A binder for this site on a DUF7674 domain-containing protein from Neisseriaceae faced a problem of mixed chemistry. Tryptophan, methionine and aliphatic side chains offered greasy surface to cover, but they lay among charged groups and backbone amides that are costly to bury without a partner.

The target sequence: MNYDQFLNKIKGISLISLSIDKFISEWGDDLPVMLFGEIGKTIVNNLSNFSINECNDIFAYIEEGMLSGEELLKNCIATGLLESMYNSSQKENNWLNINNMLDPLSRQYVDEWINIGE

The starting design, a helical minibinder of 86 residues: SRTKERRRLLRKLNLLFTDFTDAAIAADDAETMKVAGLASESLTEMQNIVLEAVPDFSPEEQAELYHRVAVYALEQRKILEKLAAR

Folding the sequences together gives this model.
Amino acid sequence: MNYDQFLNKIKGISLISLSIDKFISEWGDDLPVMLFGEIGKTIVNNLSNFSINECNDIFAYIEEGMLSGEELLKNCIATGLLESMYNSSQKENNWLNINNMLDPLSRQYVDEWINIGE
Amino acid sequence: SRTKERRRLLRKLNLLFTDFTDAAIAADDAETMKVAGLASESLTEMQNIVLEAVPDFSPEEQAELYHRVAVYALEQRKILEKLAAR
């Protein structure tokens, strides 16, 4: 899975598509860490607004990117999206829900980061 | 432990970058020089954090910290260029 394939998949979720399109309209497409940070914030801030199927798709796409993504994509998911999700979920008090939805490889990344960064 | 401290520093670097990007998003078109000052302050603090931590870490761990700062510095510069082009 490459960078563009991931974006196309996750834009299947309308709230995320709107956030990505707005970001690119305002900032362009050459700020991958900032963009993936905004995706992470969007997921956390709208967690209760996604359907069960949308949540399953969101977290499955993240795990697929961590598992089989190219180097650029893996770095953007880990450094931009997953770290942003953790930081935003502390503000929203929904980390337990987010952590329960993370698949194994994504959860391992964040768990290592949390347990060490207390 | 050094691994715990390294992750704590990576988190601090991310928060400094995020604070800057939040300020850039909130800034109106007239505030480009103010945001440039915030970018300089953010990057200076990131560099100080890494420089103070360097003696405690292996060369590979040091390279990870410096790389993270370099990635953030590059995106901050691009953000400022886009603000100036508005």

All structures and binding outcomes here were computational estimates, and none was measured. Each variant was made from, and compared with, the best design so far, called the incumbent.

## I25L and R68M

Pairing I25L in helix 1 with R68M in helix 3 was computed to be unfavorable. L25 kept the contact with target M34 and added W27, but M68 gave up arginine's salt bridge to target E83 and only grazed T79. The lost charge pair was a plausible cause, though neither mutation was tested alone.

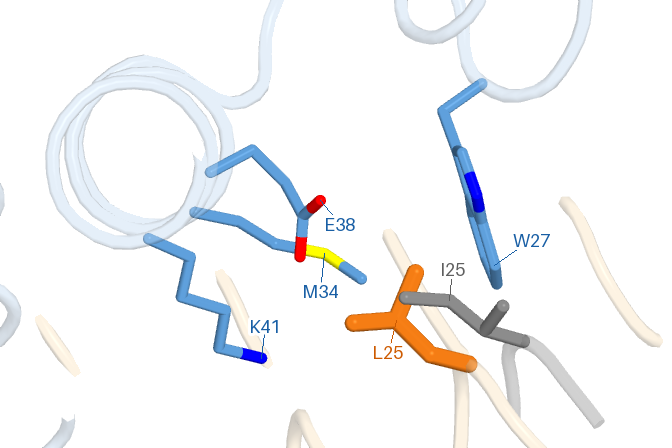
I25L near target W27, M34, E38 and K41, with the old side chain in gray, the new one in orange and target residues in blue. Throughout, dashed lines are the polar contacts of just the one model drawn; the text counts only contacts that most of the models share.

## R7F and R8L

R7F and R8L, early in helix 1, brought a large predicted loss. R7 had rested against target I116, whereas F7 found no stable partner and L8 took up that contact. The binder shifted, separating its I25 from target M34 and breaking the hydrogen bond from its K78 to the backbone of target D30.

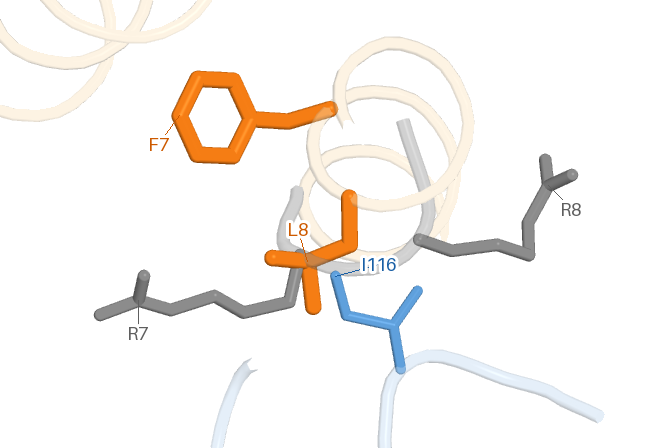
R7F and R8L beside target I116, with the old binder laid onto the new pose.

## R7V and L38A

With R7V in helix 1 and L38A in helix 2, predicted affinity increased, and this variant became the incumbent. V7 touched target W113 as well as I116, and binder F17 gained contact with target M34. Position 38 had no lasting target contact in either form. A compact hydrophobe at 7 may have suited the nonpolar patch, but an indirect contribution from L38A could not be excluded.

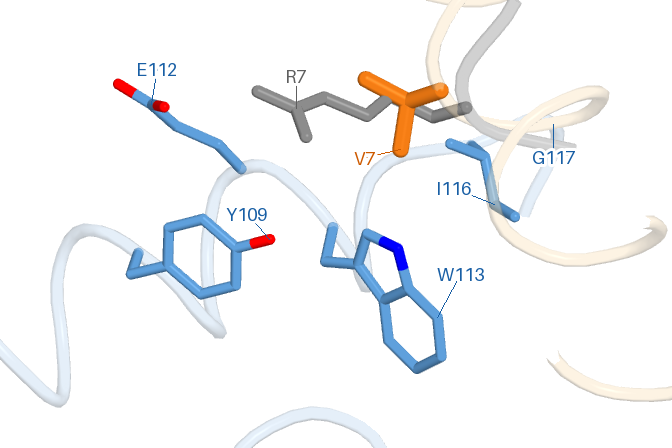
R7V among target Y109, E112, W113, I116 and G117.

## F17W

F17W in helix 1 left predicted affinity essentially unchanged and was not kept. Tryptophan lay against target V33 and M34 just as phenylalanine had, so the larger ring found no new partner. Elsewhere, binder R11 gained a hydrogen bond to the backbone of target W113, while binder E75 lost touch with target P32.

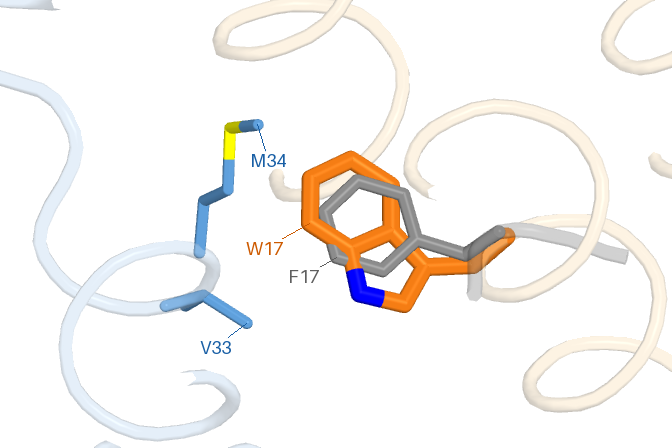
F17W next to target V33 and M34.

## F17W and T21I

Combining F17W with T21I, a turn further along helix 1, was computed to be strongly unfavorable. Both positions lost their hold on the target's V33 and M34 patch, and binder N14 lost its hydrogen bonds to target E83 and N87. Since F17W alone had been tolerated, the trouble probably involved isoleucine or the pair's combined bulk.

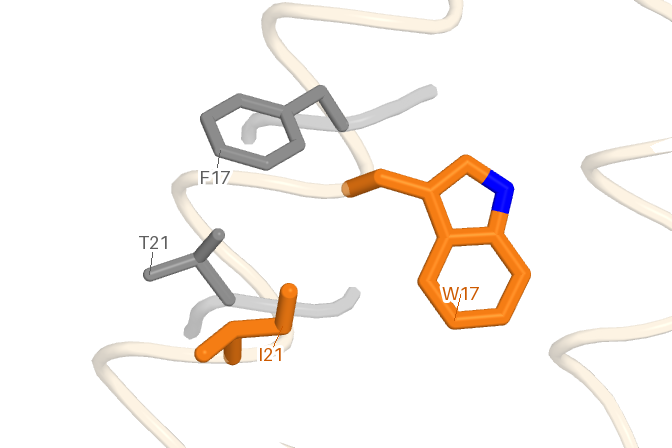
F17W and T21I, with the old binder laid onto the new pose and no target residue close enough to draw.

## N14K and R68H

Predicted affinity fell sharply with N14K in helix 1 and R68H in helix 3. N14 had hydrogen-bonded to target E83 and N87 and leaned on W113, while R68 had touched target T79 and paired with E83. The variant could not be placed reliably on the target, so its contacts were unknown. Disturbing both partners of E83 together may have undone this polar network.

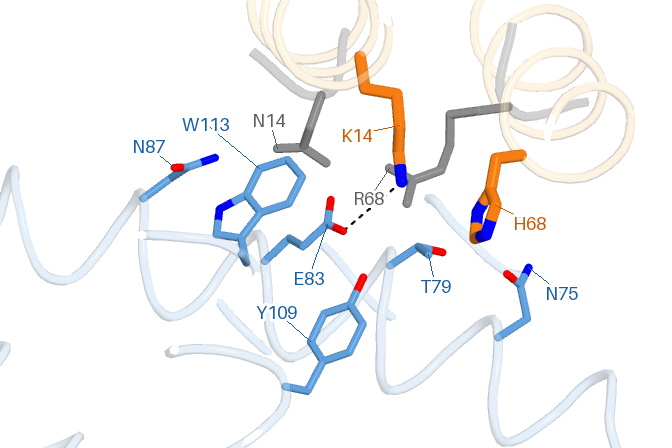
N14K and R68H with target T79, E83, N87 and W113 among the residues drawn.

## E75Y

E75Y in helix 3 gave a predicted loss. Glutamate had hydrogen-bonded to the backbone of target V33 and M34, but tyrosine kept only the V33 bond, and binder F17 came away from both residues. A carboxylate can accept hydrogen bonds from neighboring backbone amides at once, an arrangement that a bulky phenol probably could not reproduce.

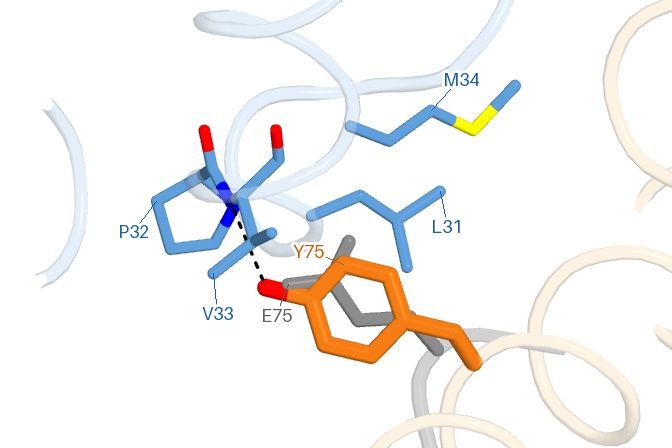
E75Y against target L31, P32, V33 and M34.

## R8W

On its own, R8W in helix 1 was computed to be highly unfavorable. R8 had merely brushed target I116, and W8 made no consistent contact, while binder F17 lost target M34. These modest changes did not explain the size of the effect.

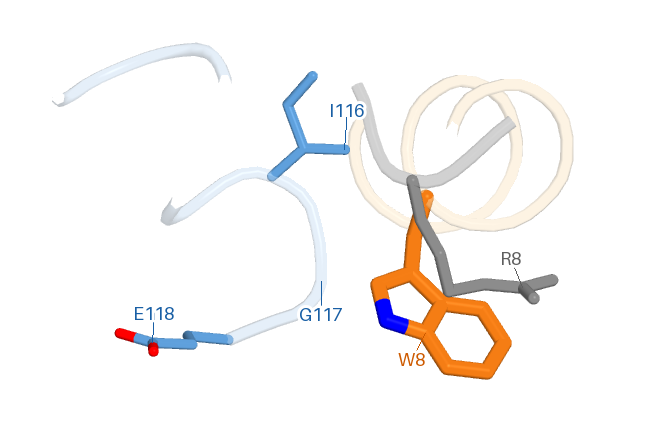
R8W near target I116, G117 and E118.

## V7A

Trimming helix 1 with V7A was computed to be neutral, and valine stayed. Alanine still reached target W113 but no longer I116, suggesting that the I116 contact from this position was dispensable.

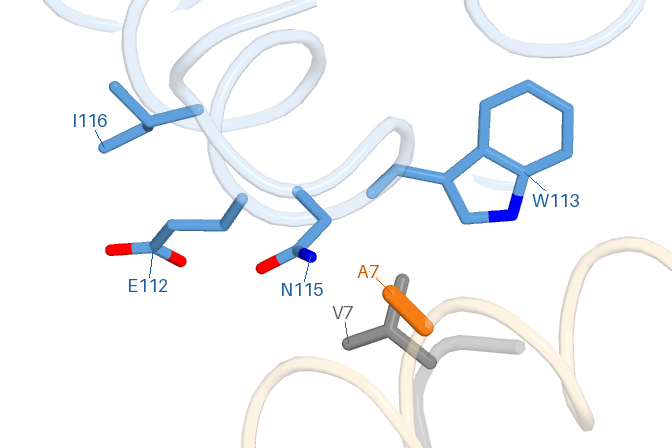
V7A beside target E112, W113, N115 and I116.

## I25N and E75Y

A large predicted loss followed I25N in helix 1 and E75Y in helix 3. N25 stayed against target W27 and added a hydrogen bond to it, while Y75 again lacked the bond to the backbone of target M34. The drop exceeded that of E75Y alone, hinting that a polar amide was a poor substitute for isoleucine beside the tryptophan.

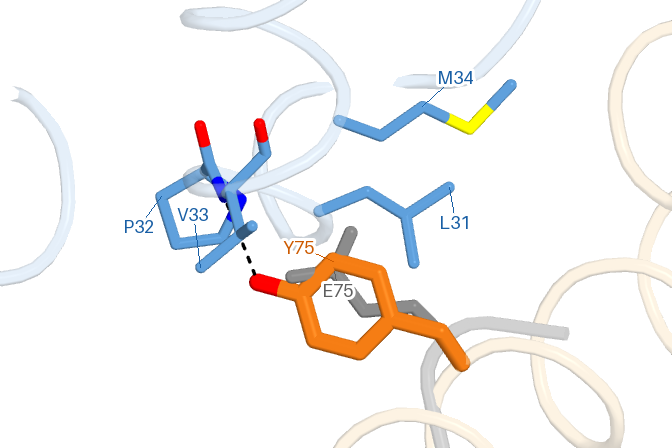
E75Y with target L31, P32, V33 and M34.

## E75L and Q76M

The adjacent helix 3 mutations E75L and Q76M greatly decreased predicted affinity. No trustworthy binding pose emerged. Q76 had only skimmed target M34, so the likelier cause was that leucine's side chain could not replace the hydrogen bonds from E75 to the target backbone, although the mutations were not separated.

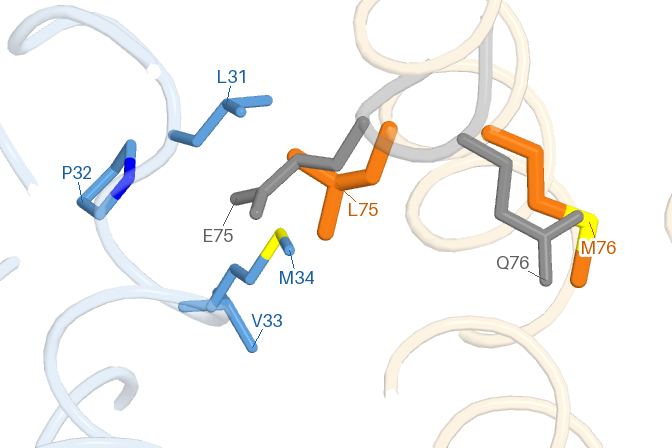
E75L and Q76M with target L31, P32, V33 and M34.

## K4R and R8M

K4R and R8M, near the start of helix 1, were computed to be strongly unfavorable. Position 4 remained at the fringe of the interface, and M8 settled onto target I116, which R8 had only grazed. However, binder V7 left target W113, and binder N14 lost its bonds to target E83 and N87. The new packing apparently could not offset those losses.

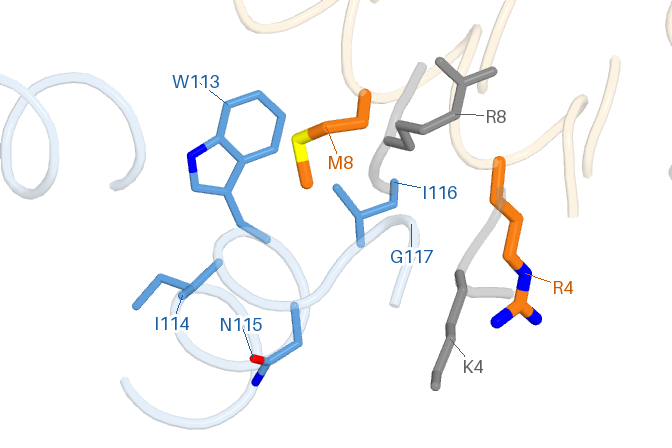
K4R and R8M near target W113 through G117, with the old binder laid onto the new pose.

## T18E

T18E in helix 1 produced a predicted gain and was carried forward in the new incumbent. Threonine had scarcely reached target N87, whereas glutamate lay against target K41 and formed a salt bridge with K91. A longer, negatively charged side chain seemed well matched to these lysines.

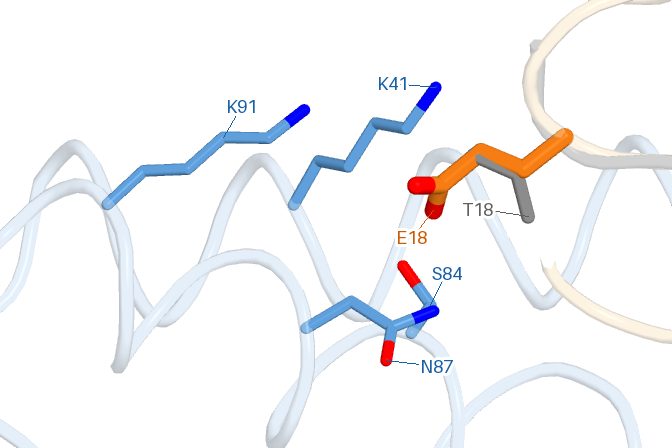
T18E among target K41, S84, N87 and K91.

## F17W and R77A

Predicted affinity decreased steeply when F17W was joined by R77A in helix 3. W17 lost phenylalanine's contacts with target V33 and M34, and binder N14 again lost its hydrogen bonds. Position 77 had no stable target contact before or after, so the contacts did not reveal why this pair fared differently from F17W alone in the earlier incumbent.

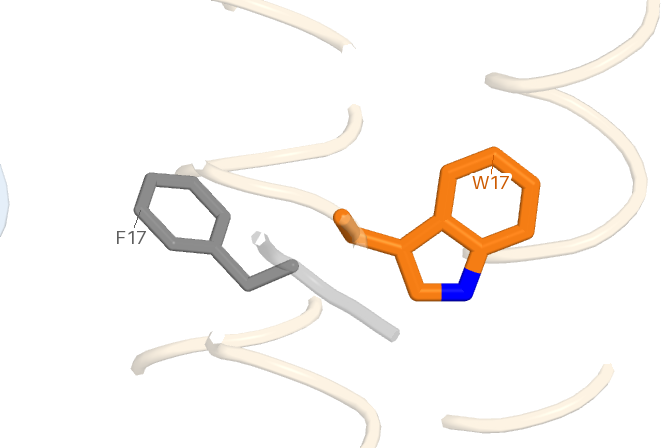
F17W, with the old binder laid onto the new pose and no target residue near enough to show.

## V7L and K34A

V7L in helix 1 and K34A in helix 2 made no appreciable difference to predicted affinity, and the incumbent stood. Leucine touched target I116 where valine had touched W113, and binder position 34 stayed out of the interface. One nonpolar contact seemed to substitute for another.

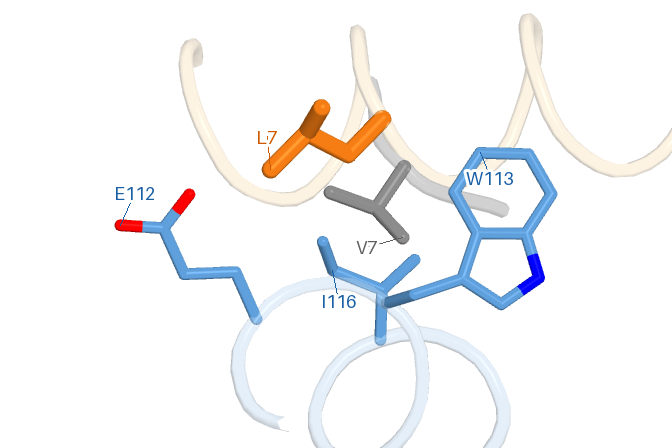
V7L beside target E112, W113 and I116.

## V7M and K82M

Together, V7M in helix 1 and K82M in helix 3 were computed to be unfavorable. M7 lay against target E112 instead of W113. M82 still touched target W27 but lost lysine's hydrogen bond to that residue's backbone, its contact with L31 and its salt bridge to D30. Binder K78 picked up a salt bridge to D30, apparently too little to compensate, though either mutation could have contributed.

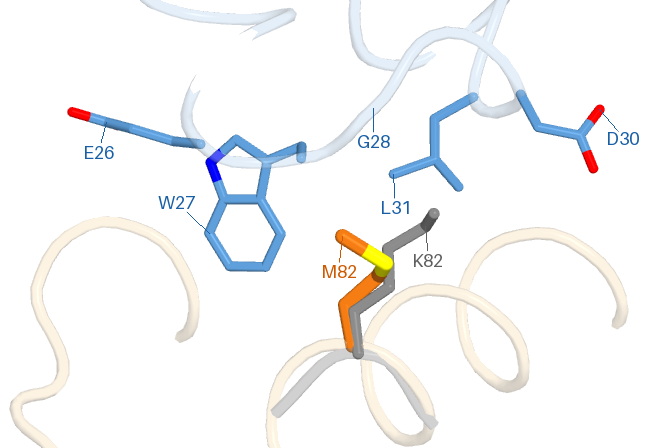
K82M near target E26, W27, G28, D30 and L31.

## T21V

T21V in helix 1 caused a large predicted loss. Valine lost threonine's contact with target M34, and the binder shifted, pulling its N14 away from target E83, N87 and W113. The local contacts did not explain why exchanging a hydroxyl for a methyl moved so much.

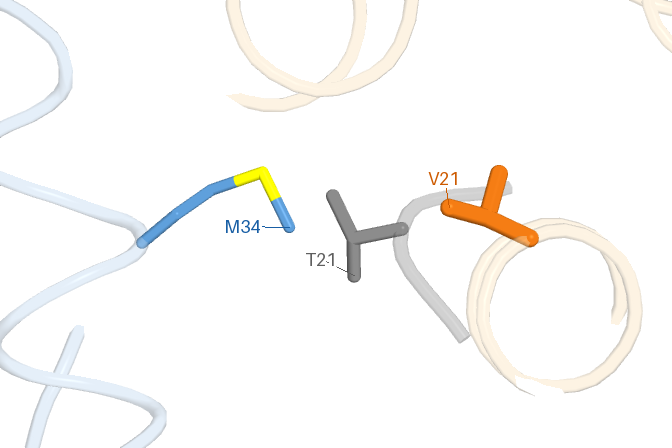
T21V with target M34.

## T21V and S42R

When T21V was paired with S42R in helix 2, predicted affinity increased, making this variant the incumbent. This time V21 kept the contact with target M34. Binder R68 gained a hydrogen bond to target T79, and binder V71 and Y72 settled against target V33 and T79, respectively, although binder V7, F17 and E18 gave up some packing. Comparison with T21V alone showed that adding S42R made the difference, yet position 42 had no steady partner on the target, so any effect was presumably indirect.

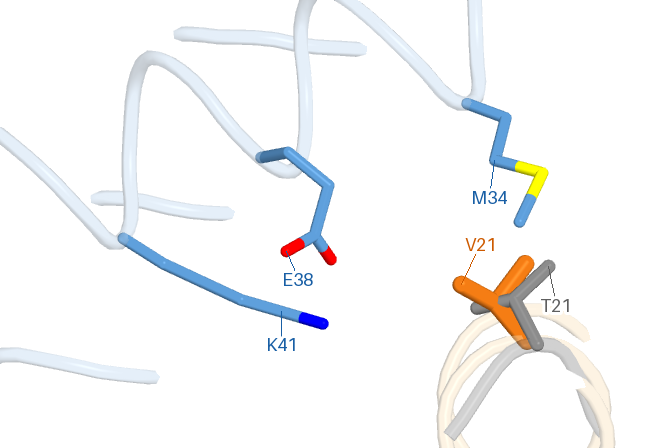
T21V near target M34, E38 and K41.

## The resulting design

The best design overall carried R7V, T18E, T21V, L38A and S42R, for a large predicted gain over the start and a confidently modelled interface.

Its sequence: SRTKERVRLLRKLNLLFEDFVDAAIAADDAETMKVAGAASERLTEMQNIVLEAVPDFSPEEQAELYHRVAVYALEQRKILEKLAAR

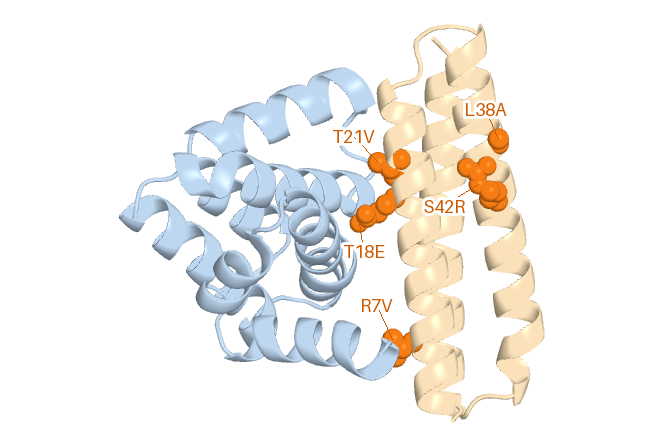
The whole final complex, with the target in pale blue, the binder in pale orange and side chains that differ from the start as orange spheres.

## What the predictions favored

The predictions favored a binder that held the target with helices 1 and 3, using specific polar partners. These were glutamate at 75 for the backbone of target V33 and M34, asparagine at 14 for target E83 and N87, arginine at 68 for target E83 and T79, and lysine at 82 for target W27 and D30. Of these positions, only 75 was mutated alone. Glutamate was also favored at 18, where it first paired with target K91 and finally hydrogen-bonded to N87.

Nonpolar packing surrounded these anchors, with binder I25, I79 and L83 against target W27. Alanine, valine and leucine fared similarly at binder position 7, facing target W113 and I116. Valine at 21 was favored only alongside S42R.

The predictions argued against replacing the polar anchors or enlarging binder positions 17 and 21 together. Every variant with a hydrophobic replacement for binder R8 also suffered a large predicted loss, even when it gained a local contact.